Engineer: The target is ferritin from Gammaproteobacteria, possibly a single domain of it: MLKTDMIDKLNEQMNLELYSSLLYQQMSAWCSYHSFEGAAAFLRRHAQEEMTHMQRLFDYLTDTGSLPRINAIASPFAEYASLDELFRQTYEHEQLINAKK

The starting minibinder is: DRLEKVKEILEKLYELFKENPDLFKEIAKEEDPKEAIREVLKIFALREFKLGPDEDSREVMEDVKRELEEDDELIEKLEEIIKSR

Predicted structure:
């Protein structure tokens, strides 16, 4: 039984997963551009996992009779001074997502 | 119970470390290799173990972070493994 506040929470989580997927995809592109192929593969895999998580929430909302809503998406940050900085920002993003659960 | 969960997470982090050799070789060349290793392991912890929002789960994750920050011997061993590959 889906209540309105549960629908809103699931839709918000779906949008967070989508944004995270795009962020990690952008980070992976930066890594490949700078020849960090191990980091690029790591981040690309995580982008794919986030998209899968987003799709599962999307499908659950649809299957239970709700209309999923994709919100406006901010452009992911694309410039990093170093691989260290990139992973520092990745860690901060993961902490933010964990706090919203 | 909590101690056992912390140990389980640390064992899984070691497995993820072993599964990503190119990543760790790349971060070990950074200006502060030990801190970079700690950051990536903390990312693994947050991603692979999506614990609930309850107090016990938060305490488990804080204990894992503390072990990664405070166990210099562990991080030194991981750095040595990376350099030996």

Analyst: Every structure and outcome here is a computed prediction, with no lab measurement behind it.

Engineer: Do the binder mutations Ile27Val, Glu30Gln and Asp32Asn together strengthen or weaken the predicted complex?

Analyst: They strengthen it, and this variant becomes the parent. Gln30, in a loop, keeps glutamate's packing against target Leu83 and Asp84 without putting a negative charge beside Asp84. Asn32 also removes an acid near that residue, while Val27 keeps target Phe87 but loses Leu83. Reduced repulsion is a plausible cause, though no mutation is tested alone.

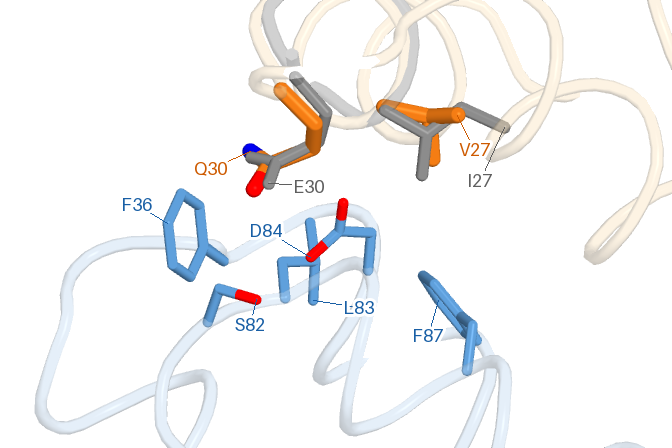
Glu30Gln and Ile27Val near target Leu83, Asp84 and Phe87, with old side chains gray, new ones orange and target residues blue. Dashes in these pictures mark polar contacts in a single prediction; the description keeps to bonds found in a majority of the models.

Engineer: Would Lys50Arg, in the binder's third helix, make it better?

Analyst: Probably, yes, and it carries forward. Lys50 sits near the like charge of target Lys101. Arginine forms salt bridges with target Glu50 and Glu94, packs against Ile97 and makes a backbone hydrogen bond with Lys101. Its longer reach and broad charged tip seem to suit this acidic patch.

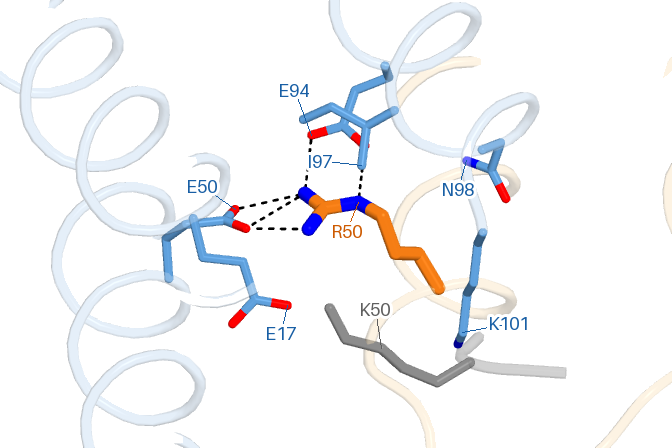
Lys50Arg near target Glu50, Glu94, Ile97 and Lys101, with the old binder laid onto the new pose.

Engineer: Does combining Lys42His, Phe49Arg and Arg50Ile cost us any binding?

Analyst: Yes, the predicted loss is large, and the variant has no reliable placement on the target. In the parent, Lys42 rests against target Tyr91, and Phe49 only grazes Asn98 and Lys101. Isoleucine cannot make Arg50's salt bridges, which may matter, but the other mutations could contribute.

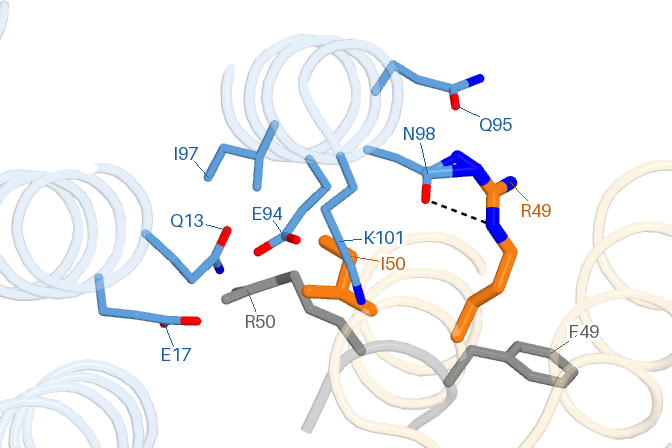
Arg50Ile and Phe49Arg near target Glu94, Ile97, Asn98 and Lys101.

Engineer: Is the variant with Leu23Met, Glu26Lys and Phe44Leu predicted to improve on the parent?

Analyst: No, it is a large step backward, with no dependable pose. In the parent's second helix, Leu23 fits against target Gly38, Ala39, Phe42 and Phe87, while Glu26 hydrogen-bonds to the target backbone from Glu37 to Ala39. That stretch begins a helix, where exposed amides generally favor an acid over lysine. Phe44 hardly reaches the target, but these effects cannot be separated.

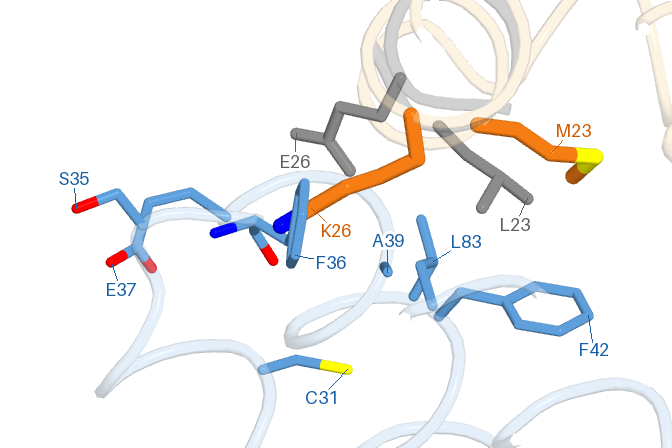
Glu26Lys and Leu23Met near target Phe36, Glu37, Ala39 and Phe42, with the variant laid onto the parent's pose.

Engineer: Does Phe44Met strengthen or weaken the complex?

Analyst: It strengthens it in the prediction, giving a new parent. Phe44, in the third helix, only brushes target Phe42 and His46, whereas methionine settles against Phe42. A flexible chain may fit here more easily than a rigid ring.

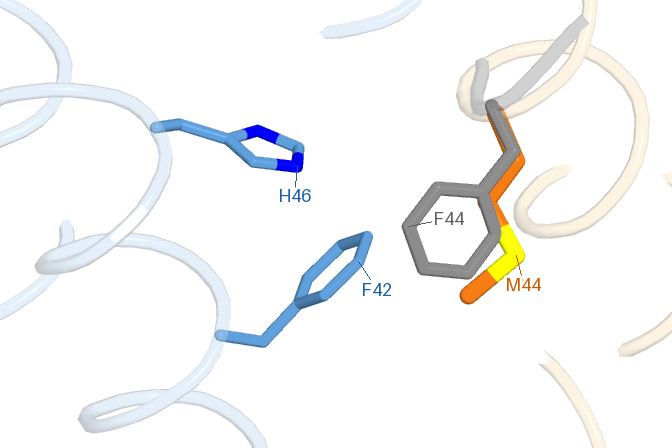
Phe44Met beside target Phe42 and His46.

Engineer: Would Leu23Ala make the binder better?

Analyst: Probably not; it looks far worse, and no convincing pose remains. Alanine is likely too short to fill leucine's space between target Gly38, Ala39, Phe42 and Phe87, which suggests that Leu23 is a hydrophobic anchor.

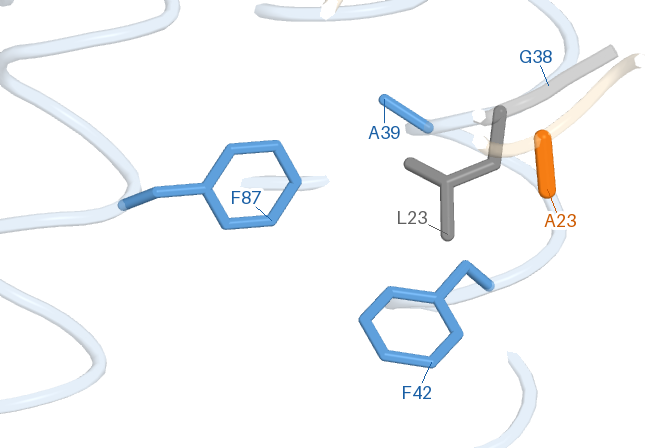
Leu23Ala near target Gly38, Ala39, Phe42 and Phe87, with the variant laid onto the parent's pose.

Engineer: Does Leu78Met cost us anything?

Analyst: Yes, predicted binding drops. Neither side chain, in the binder's fifth helix, has a lasting target contact. Binder Arg47 loses its hydrogen bond to the backbone of target His46, but the contacts do not explain the link.

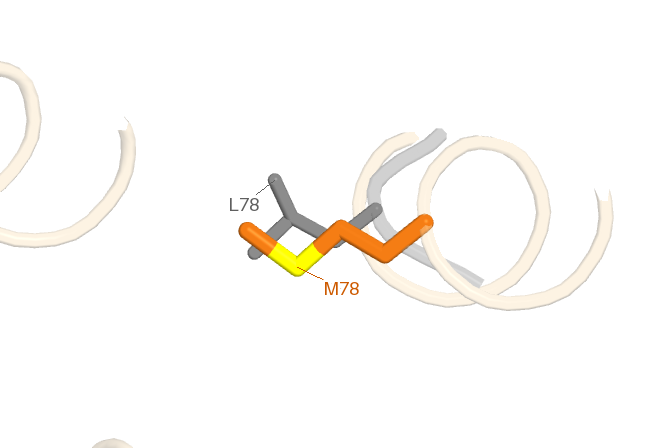
Leu78Met, with no target residue close enough to draw.

Engineer: Is Leu46Gln expected to be an improvement?

Analyst: No, it is a major setback. Leu46, in the third helix, packs against target Tyr91, Glu94 and Gln95 and makes a backbone hydrogen bond with Asn98. Glutamine only skims them, and binder Val40, Arg50 and Leu51 lose packing too. A polar amide seems a poor match for the tyrosine ring and the carbon stems of its neighbors.

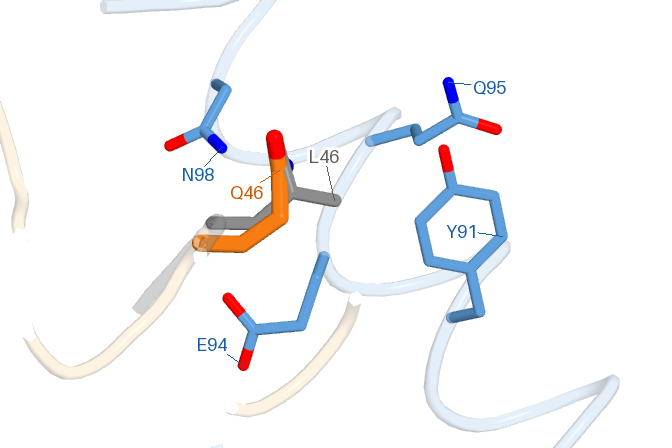
Leu46Gln beside target Tyr91, Glu94, Gln95 and Asn98.

Engineer: Does Leu46Ile strengthen or weaken the complex?

Analyst: It is predicted to weaken it, though less severely. Isoleucine keeps target Tyr91 and Glu94 but loses Gln95 and the Asn98 hydrogen bond. It is also hydrophobic but branches closer to the backbone, so shape appears to matter too.

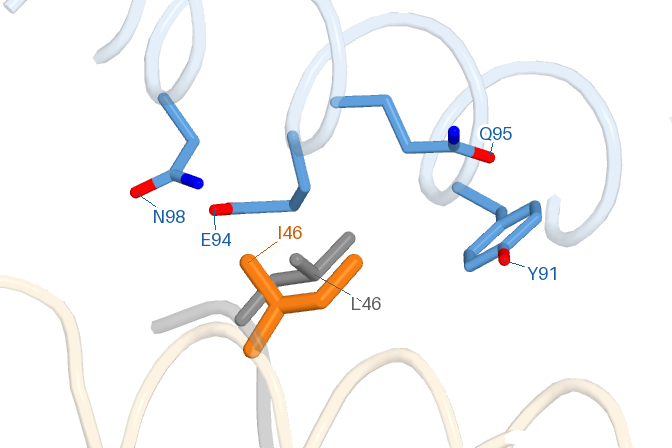
Leu46Ile beside target Tyr91, Glu94, Gln95 and Asn98.

Engineer: Would Asp56Glu make the binder better?

Analyst: Probably not; it looks worse. Neither acid at this loop position touches the target consistently. Binder Ile43 gains packing on target Phe42, while Arg50 loses target Ile97 and Leu51 loses target His53. Why those contacts shift is unclear.

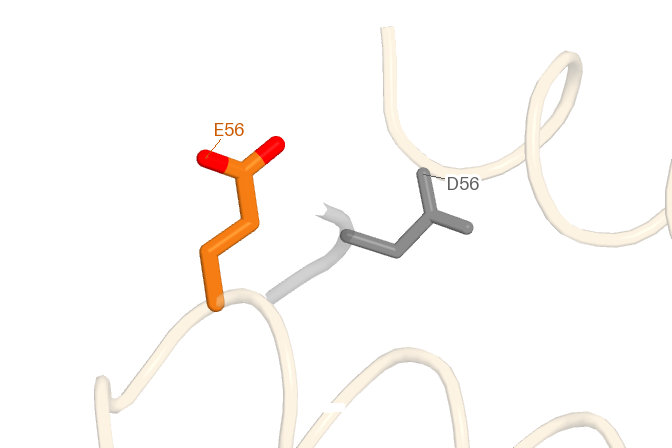
Asp56Glu, with the old binder laid onto the new pose and no target residue close enough to draw.

Engineer: Do Asp22Glu, Glu39Thr and Leu51Ala together cost us anything?

Analyst: No, predicted binding holds, but without a gain the parent stays. Glu22 grazes target Gly38 just as aspartate does. The shorter Thr39 keeps target Phe87 but loses Tyr91, and Ala51 gives up target His53. Those contacts look dispensable, unless the mutations offset one another.

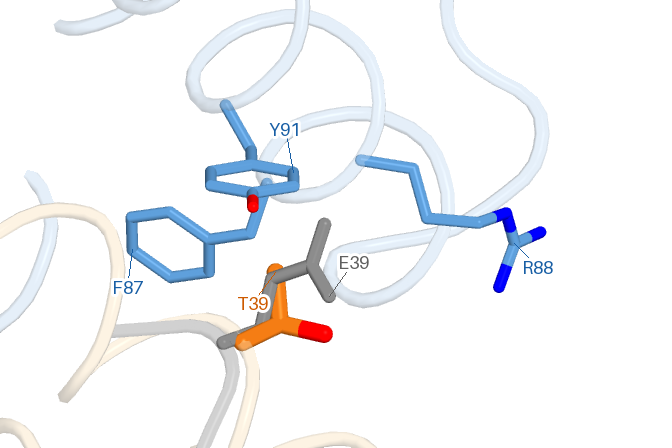
Glu39Thr near target Phe87, Arg88 and Tyr91.

Engineer: Is Glu39Gln predicted to beat the parent?

Analyst: No, it is roughly equal and is not kept. Both side chains lie against target Phe87 and Tyr91 from the third helix, so the charge seems to matter little.

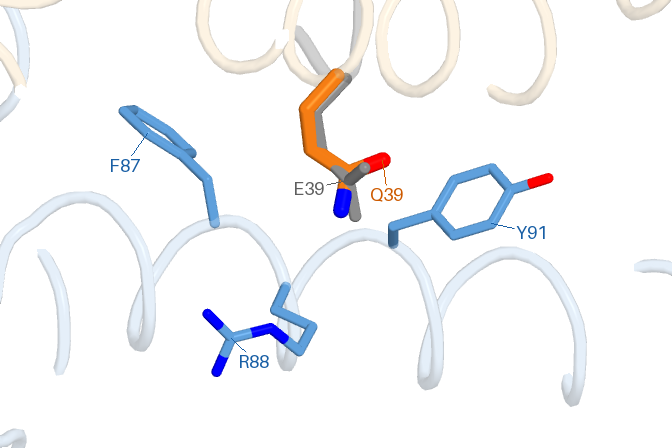
Glu39Gln near target Phe87, Arg88 and Tyr91.

Engineer: Does Arg50Met strengthen or weaken the complex?

Analyst: It weakens the modelled complex. Methionine leans on target Lys101, giving up Ile97 and the salt bridges to Glu50 and Glu94. Since lysine also does worse than arginine, this site seems to need a positive charge that actually reaches those acids.

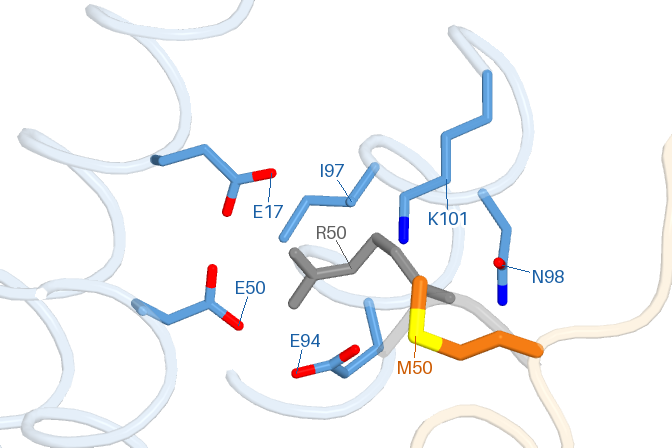
Arg50Met near target Glu50, Glu94, Ile97 and Lys101.

Engineer: Would Asn20Lys make the binder better?

Analyst: Probably not; it looks worse. Asn20, in a loop, hydrogen-bonds to target Arg45. Lysine packs against target Phe42 but replaces that bond with a likely repulsion. Binder Glu48 gains a salt bridge to Arg45, apparently not enough to compensate.

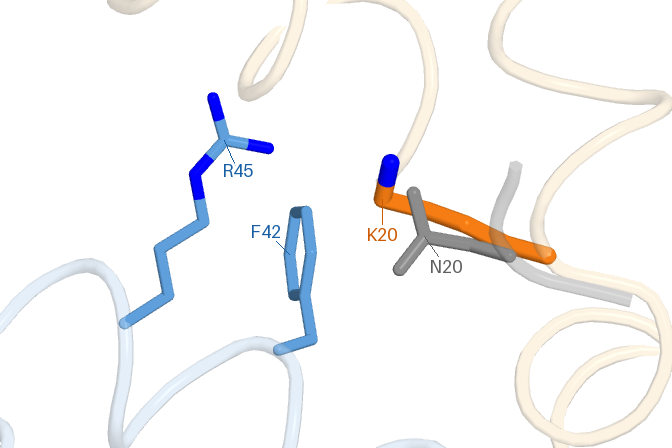
Asn20Lys beside target Phe42 and Arg45.

Engineer: Does Gln30Tyr cost us any binding?

Analyst: Yes, the prediction shows a loss. Tyrosine keeps the packing on target Leu83 and Asp84 and adds hydrogen bonding to their backbone. However, binder Glu39 loses target Tyr91, Leu46 loses target Gln95, and Arg47 loses its bond to the target's His46 backbone. The bulky ring may shift the binder, trading a local gain for a poorer overall fit.

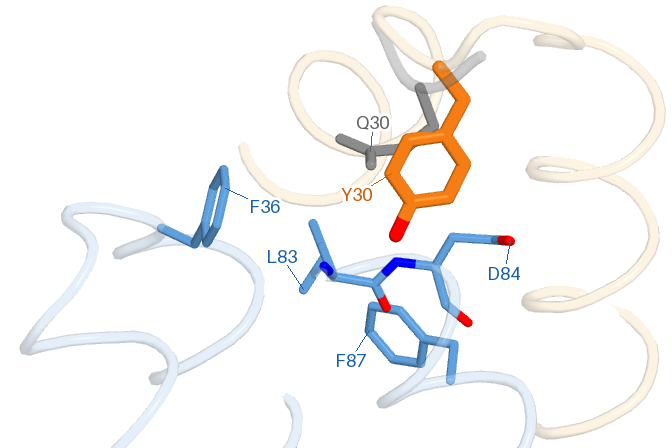
Gln30Tyr near target Phe36, Leu83, Asp84 and Phe87.

Engineer: Is Met44Gln expected to improve on the parent?

Analyst: No, it is about level, so methionine stays. Glutamine makes only glancing contact with target Phe42 and His46, while binder Leu16 picks up Phe42. Methionine's own packing therefore looks optional, and its advantage over phenylalanine may come from its slimmer, flexible shape.

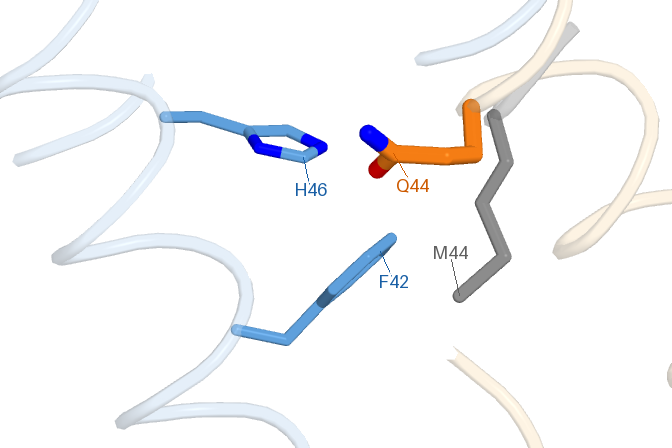
Met44Gln beside target Phe42 and His46.

Engineer: Which design is best overall?

Analyst: The one carrying Ile27Val, Glu30Gln, Asp32Asn, Phe44Met and Lys50Arg. It is predicted to be far better than the start, with a confidently modelled interface.

Its sequence is: DRLEKVKEILEKLYELFKENPDLFKEVAKQENPKEAIREVLKIMALREFRLGPDEDSREVMEDVKRELEEDDELIEKLEEIIKSR

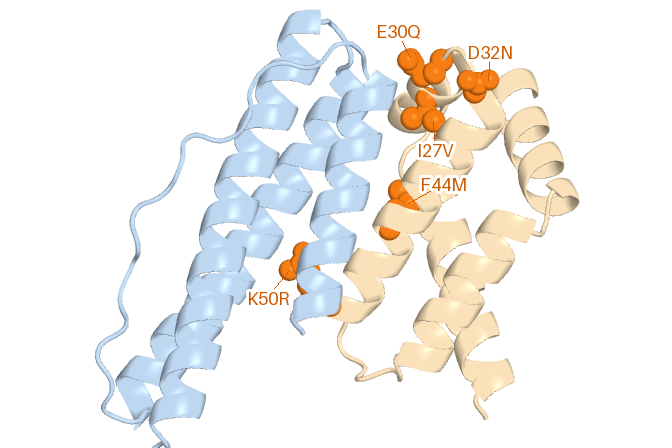
The final complex, with the target pale blue, the binder pale orange and side chains that differ from the start as orange spheres.

Engineer: What does this target want from a binder?

Analyst: The predictions favor hydrophobic packing on target Phe42, Phe87 and Tyr91, supplied by binder Leu23, Val27, Val40, Ile43 and Leu46. The evidence is strongest for leucine at 23 and 46. They also favor arginine at binder position 50, facing target Glu50 and Glu94. Binder Arg47 pairs with those acids and Glu49, and Glu26 binds the target backbone from Glu37 to Ala39, though neither is tested alone.

Elsewhere on the binder, neutral polar residues appear to suit positions 20 and 30, a flexible chain suits 44, and 39 is tolerant. The predictions argue against shrinking Leu23, making 46 polar or beta-branched, removing the charge at 50, putting lysine beside target Arg45, or placing a bulky ring at 30. Even conservative mutations away from the interface, as at 56 and 78, can lower predicted binding.